Q: What is the target, and where is the site?

A: It is methylated-DNA--[protein]-cysteine S-methyltransferase, a DNA repair protein. The site covers a helix near its N-terminus and neighbouring loops.

Q: The binder is an antibody Fv, with a heavy chain (HC) and a light chain (LC).

The target sequence is: MALTEFQQLVYEKTQEIPRGMVSTYKEIAAAIGRPKAVRAVGSALNKNPTPIAVPCHRVVRSDLSLGGFSKGVEMKKRLLESEGVIIVGNRVKARVYRF

The starting design is: VH: EVQLVESGGGLVQPGGSLRLSCAASGLTLRDYQQRWVRQAPGKGLEWVSLIYLLGKTGYADSVKGRFIISRHNSKNILYLQMNSLRAEDTAVYFCARAFNVGFLDVWGQGTAVTVSA VL: DIQLTQSPSFLSASVGDRVTITCRASQGVDYNLAWYQQKPGRAPKLLIYAANKLQSGVPSRFSGSGSGTVFTLTISSLQPEDFATYYCQQSTIFSDTFGQGTKLEIK

A model of the two together, with the target as the first chain:
Amino acid sequence: MALTEFQQLVYEKTQEIPRGMVSTYKEIAAAIGRPKAVRAVGSALNKNPTPIAVPCHRVVRSDLSLGGFSKGVEMKKRLLESEGVIIVGNRVKARVYRF
Amino acid sequence: EVQLVESGGGLVQPGGSLRLSCAASGLTLRDYQQRWVRQAPGKGLEWVSLIYLLGKTGYADSVKGRFIISRHNSKNILYLQMNSLRAEDTAVYFCARAFNVGFLDVWGQGTAVTVSA
Amino acid sequence: DIQLTQSPSFLSASVGDRVTITCRASQGVDYNLAWYQQKPGRAPKLLIYAANKLQSGVPSRFSGSGSGTVFTLTISSLQPEDFATYYCQQSTIFSDTFGQGTKLEIK
């Protein structure tokens, strides 16, 4: 399996987000030293070959709106709710994990 | 060909020190996470330490404060500095490459460490 | 820390048998679970990653299932080369754990 260095950095940081918490695309971009690469982080997470094991469902937008997920937004909601994350409308009510 | 080769094992007295090396060929260590995993004679696999791409490390409780994992990126070598060695540290030590989130797809053949008076 | 307990610890089976090995985690690990095969004097070999994904070059008679806390490795028709010790493994933030192993021997 051939992943780019950027993908591996993104997945490694995403791995750090605990169950029951979320982080943001912006927080990941900053944490890997690429603060301007927020859209590229989103693209890398969409291409995640091992969803859930790399918990890309725990990554949301800075305004706490859900954003995309490779298995669809409804699955992202269900996964987060199974982890104890409260979602009201399209927004997550959880602590944002800081790296 | 992708290869990891461990070296530096041997016989050492309790309280002594030893540095293990893991040389990589056909891969760049900086692009992956690594692990040290050990196996005492007749026993199962035991995780020892890990290092992430950006250099964060983790250790098993049994070795915390005594072992130091490090990586020399330009030499493409992973190290395990083992200090204050104890008899229970006797094992074959493997280095391994993780792809993604800790799935160990490349392993060395191991180097033996014996801690005995 | 997360503990992984395998069952059985020892299994005797015949060529052609269907074999199932269970790994139980003390806490949920989602799909972050791998299975390894190890023969005596050899390094471990990755079989299954992300709970149910077959590693390249591993025969299709091997499969993994489960999520959360209970996982299984299945060998659908045991071959002579499958007699080995099997380990499950999880990787969490800055920590890994292996199960104690399951030794699979010829009956």

How should I read the outcomes and residue names?

A: Structures and binding outcomes alike are computed, not measured. Numbering runs sequentially along each chain, not by an antibody scheme. Binder residues carry HC or LC, and unprefixed residues are the target's.

Q: In which direction does affinity move with HC V101Y?

A: Sharply downward, by prediction. In the starting design, this CDR-H3 valine rests against Q15, A53 and V54, where the helix meets a loop. With tyrosine, the complex has no reliable placement, so the new contacts are unknown. The ring may be too bulky for that junction.

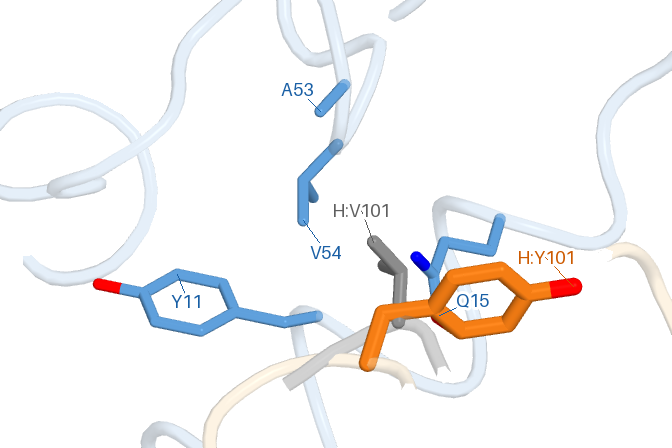
HC V101Y is shown near Y11, Q15, A53 and V54, with the old side chain gray, the new one orange and target residues blue. In every panel, a dashed line is a polar contact in that particular model; the text counts only contacts that most of the models share.

Q: Will HC Y52E with LC Y31R let the binder engage the target more strongly?

A: No, far less strongly in the prediction. HC Y52 in CDR-H2 lies against E12, and LC Y31 in CDR-L1 against I52. After the mutations, no dependable binding arrangement emerges. Glutamate could be repelled by E12, and arginine could suit the hydrophobic I52 poorly, but either or both may be responsible.

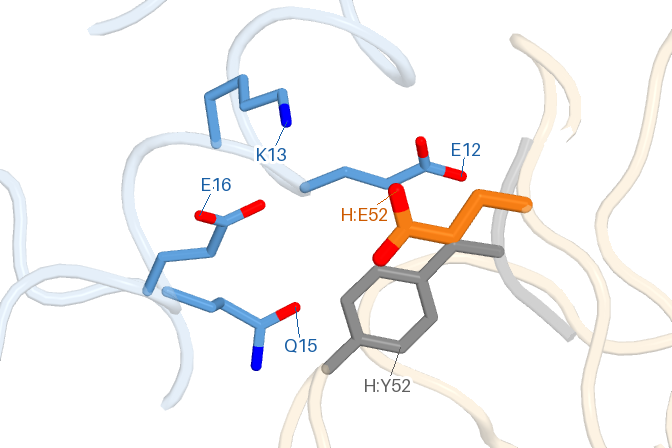
HC Y52E is shown beside E12, K13, Q15 and E16.

Q: How does HC F99R affect the thermodynamic favourability of binding?

A: The computed favourability drops steeply. The CDR-H3 phenylalanine touches M1, a natural nonpolar partner for an aromatic ring. The arginine design cannot be positioned with confidence, perhaps because a charge is unwelcome there or the loop needs the ring for its shape.

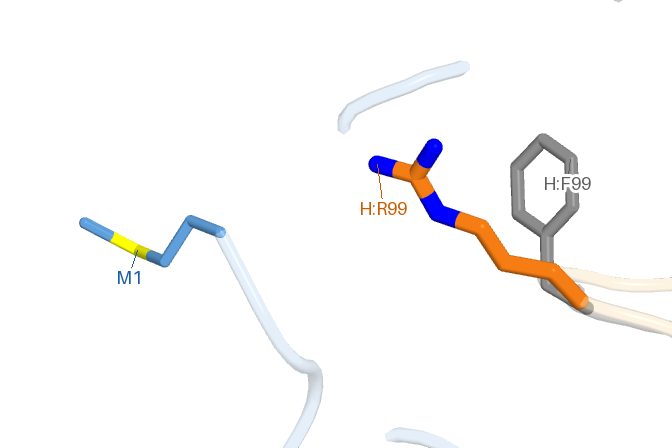
HC F99R is shown with M1.

Q: Would LC A50T be a gain or a loss for binding?

A: A large predicted loss. This CDR-L2 alanine sits against the target's T50, and with threonine the binder's position becomes uncertain. Threonine branches right beside the backbone, which may crowd a close fit.

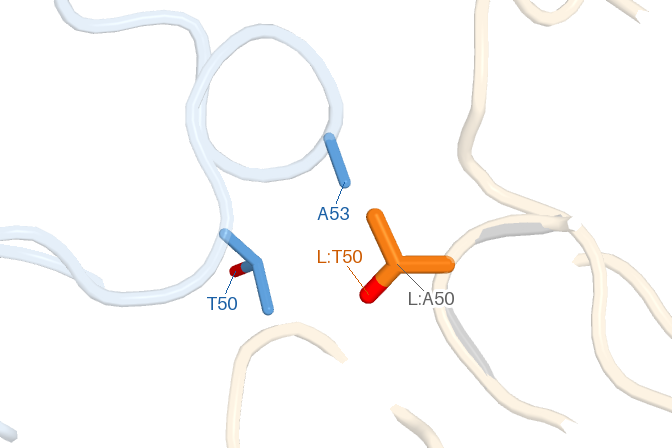
LC A50T, laid onto the earlier design's pose, is shown near the target's T50 and A53.

Q: Evaluate HC L53V: better binder, worse binder, or equivalent?

A: Equivalent, as modelled. The CDR-H2 leucine lies across Q8, L9 and E12 on the helix. Valine no longer reaches Q8 but keeps the other packing and a backbone hydrogen bond to E12, while HC L54 gains such a bond too. A shorter aliphatic side chain seems sufficient. The starting design remains the best design so far.

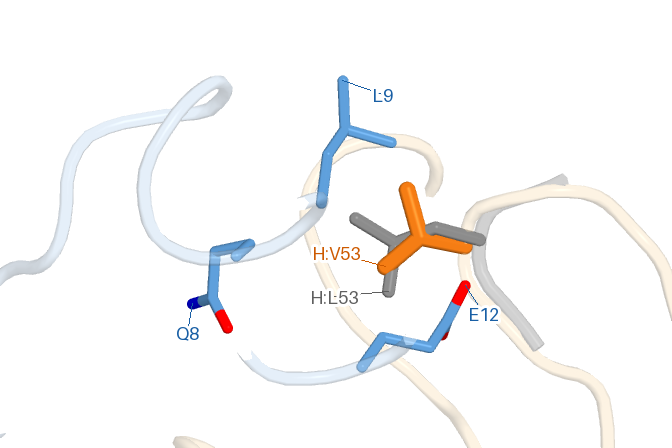
HC L53V is shown against Q8, L9 and E12.

Q: Which way does affinity go with HC D31I?

A: Upward, in the prediction. The CDR-H1 aspartate puts its negative charge close to E5. Isoleucine packs against that glutamate instead and keeps the backbone hydrogen bond to Q8, so relief of repulsion is a likely reason. Elsewhere, LC Y31 and LC N32 gain contact with A53, while LC Y49 leaves M1. This becomes the best design so far.

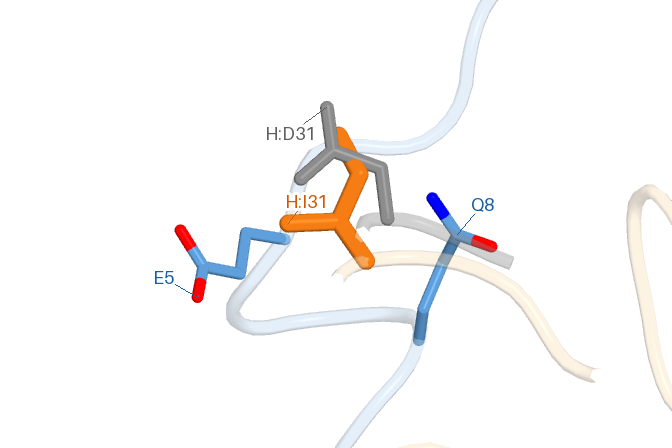
HC D31I is shown next to E5 and Q8.

Q: Will HC Y52R with LC S95T make the binder engage more strongly?

A: Yes, it is expected to. Arginine keeps the tyrosine's packing on E12 and adds salt bridges to E12 and E16, although it comes near the positive K13 and HC K56 loses its own bridge to E16. Position LC 95 in CDR-L3 has no lasting target contact with either side chain. Matching the acidic helix face is the plausible explanation, but the arginine's effect is not isolated. Both mutations join the best design so far.

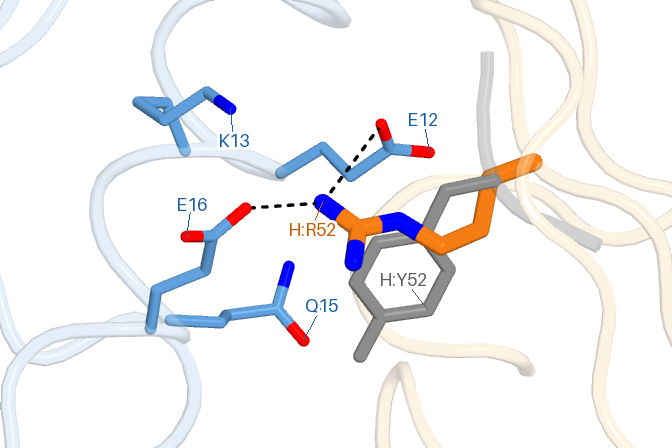
HC Y52R is shown with E12, K13, Q15 and E16.

Q: What does HC L53G do to the favourability of binding?

A: It goes down in the model. Glycine retains the backbone hydrogen bond to E12 but gives up all the packing on Q8, L9 and E12. The hydrogen bonds from HC I31 to Q8 and from HC Q33 to E12 also disappear. A side chain here probably both covers the helix and steadies its neighbours, so leucine stays.

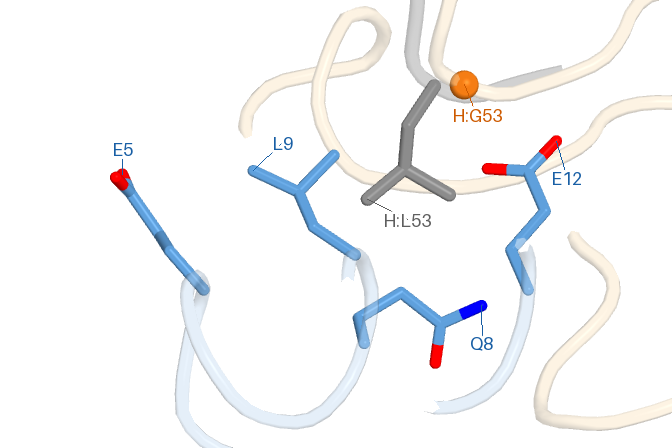
HC L53G is shown facing E5, Q8, L9 and E12.

Q: Is HC L53F a gain or a loss?

A: A predicted loss. Phenylalanine touches L9 and E12 and keeps the backbone hydrogen bond, but misses Q8. Valine also misses Q8 without a penalty, so the contacts alone do not explain the result. A broad, rigid ring may fit the helix less well than an aliphatic group. Leucine is retained.

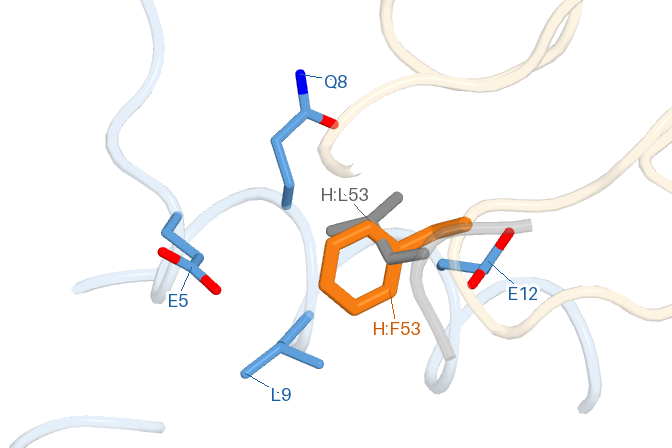
HC L53F is shown alongside E5, Q8, L9 and E12.

Q: Evaluate HC L54D with LC N32R: better, worse, or equivalent?

A: A better binder, by prediction. Position HC 54 in CDR-H2 trades packing on L9 for a salt bridge to K13 and a backbone hydrogen bond to E12, despite lying near the negative E12 and E16. In CDR-L1, arginine keeps the asparagine's contact with A53 but approaches the positive R58. LC I93 loses touch with E16. Pairing with K13 may outweigh the repulsions, though neither mutation can be credited alone. The pair enters the best design so far.

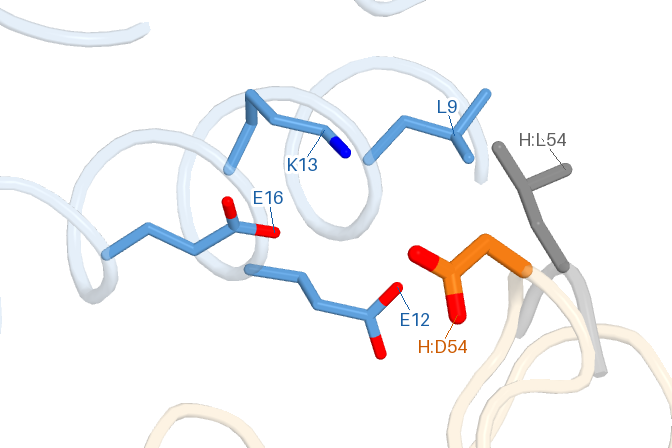
HC L54D is shown among L9, E12, K13 and E16.

Q: Where does LC A50N take the affinity?

A: Downward, as computed. Asparagine still touches the target's T50, and LC I93 regains E16, but LC K53 loses contact with T50 and LC D30 loses its salt bridge to R58. The larger side chain may nudge the light chain out of place. Together with the threonine result, this suggests little room here, and alanine stays.

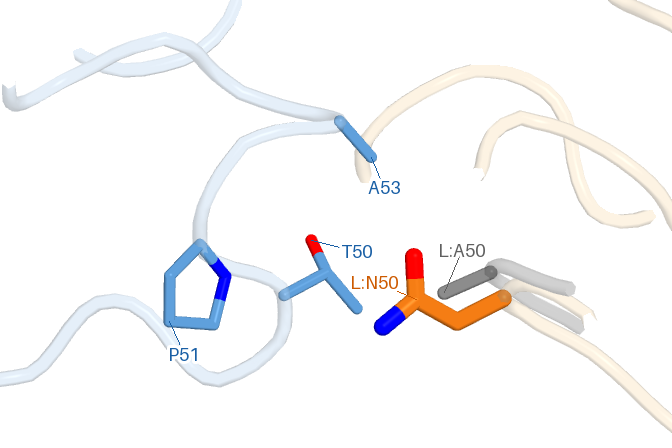
LC A50N is shown near the target's T50, P51 and A53.

Q: Will HC N100V let the binder hold the target more strongly?

A: Yes, more strongly in the model. The CDR-H3 asparagine makes a hydrogen bond to T50 and a backbone one to Q15. Valine gives these up and nestles against L3 and Y11. HC F99 gains a backbone hydrogen bond to Q8 as HC I31 loses its own, and HC V101 slips away from V54. Burying nonpolar surface is probably worth more here than the polar bonds, for which water competes. This is now the best design so far.

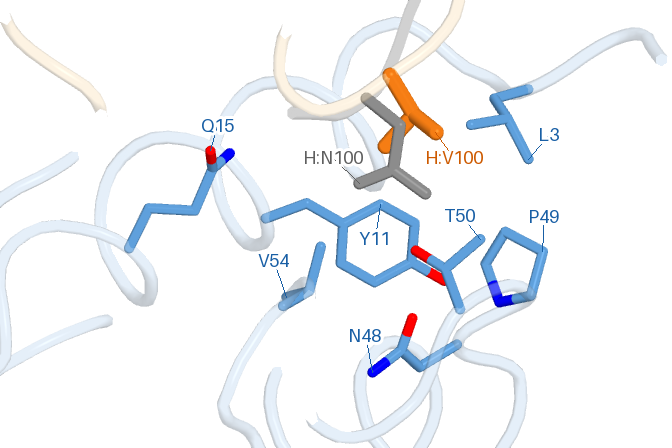
HC N100V is shown with L3, Y11, Q15, N48, P49, T50 and V54.

Q: How is favourability affected by HC R52S with HC V101L?

A: It is predicted to fall. Serine only grazes E12, giving up the arginine's packing and its salt bridges to E12 and E16. Leucine reaches Q15 and V54 as well as A53, the valine's partner. The lost charge pairing is a likely cause, but leucine may also crowd the junction where tyrosine fares poorly. Neither mutation is kept.

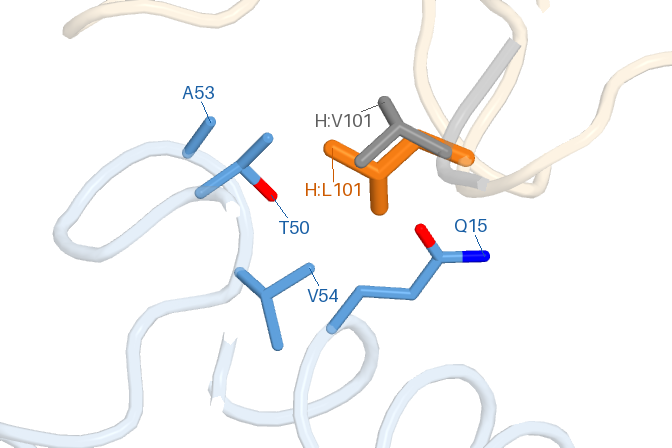
HC V101L is shown against Q15, T50, A53 and V54.

Q: Would HC I31L with LC D30N be a gain or a loss?

A: A loss, according to the prediction. Leucine packs against E5 much as isoleucine does. In CDR-L1, however, the aspartate forms salt bridges with R19 and R58 and a hydrogen bond between its backbone and that of A53. Neutral asparagine merely brushes those residues and I52. That points to the missing charge, although the leucine could contribute. The best design so far is unchanged.

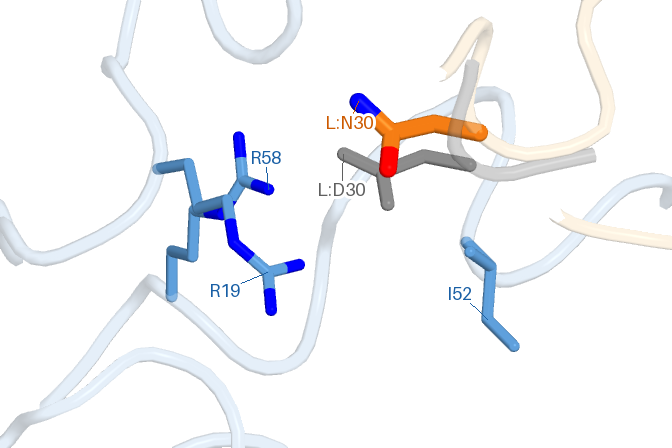
LC D30N is shown beside R19, I52 and R58.

Q: Evaluate LC Y31M: better, worse, or equivalent?

A: Equivalent in predicted binding. Methionine lies against I52 as tyrosine does, suggesting that nonpolar contact matters more here than the ring or its hydroxyl. Tyrosine stays.

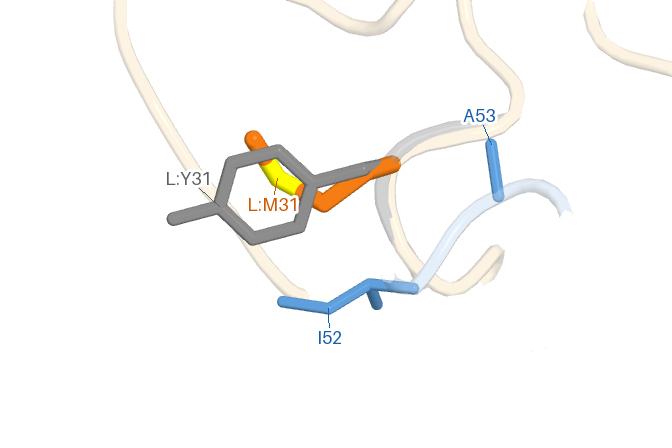
LC Y31M is shown with I52 and A53.

Q: Which design is best overall?

A: The one combining HC D31I, HC Y52R, HC L54D, HC N100V, LC N32R and LC S95T. It is predicted to bind far better than the starting design, with a confidently modelled interface.

Its sequence is: VH: EVQLVESGGGLVQPGGSLRLSCAASGLTLRIYQQRWVRQAPGKGLEWVSLIRLDGKTGYADSVKGRFIISRHNSKNILYLQMNSLRAEDTAVYFCARAFVVGFLDVWGQGTAVTVSA VL: DIQLTQSPSFLSASVGDRVTITCRASQGVDYRLAWYQQKPGRAPKLLIYAANKLQSGVPSRFSGSGSGTVFTLTISSLQPEDFATYYCQQSTIFTDTFGQGTKLEIK

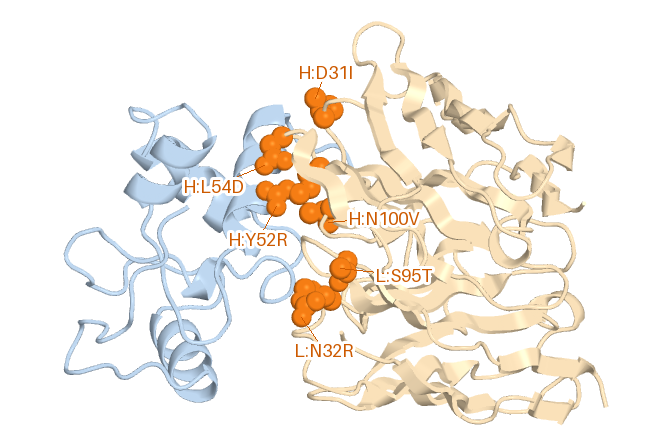
The final complex is shown with the target pale blue, the binder pale orange and the side chains that differ from the start as orange spheres.

Q: What does this target want from a binder?

A: Along the helix, the predictions favor matched charges: HC R30 at E5, HC R52 at E12 and E16, and HC D54 at K13, with LC D30 meeting R19 and R58 nearby. The evidence for the last three comes from paired mutations, and HC R30 is never varied.

They also favor well-fitted nonpolar side chains: isoleucine at HC 31, leucine or valine at HC 53, phenylalanine at HC 99 against M1, valine at HC 100 against L3 and Y11, and tyrosine or methionine at LC 31 against I52. Compact residues suit HC 101 and LC 50.

They disfavor acidic residues at HC 31 and probably HC 52, arginine at HC 99, glycine or phenylalanine at HC 53, tyrosine at HC 101, and growth beyond alanine at LC 50.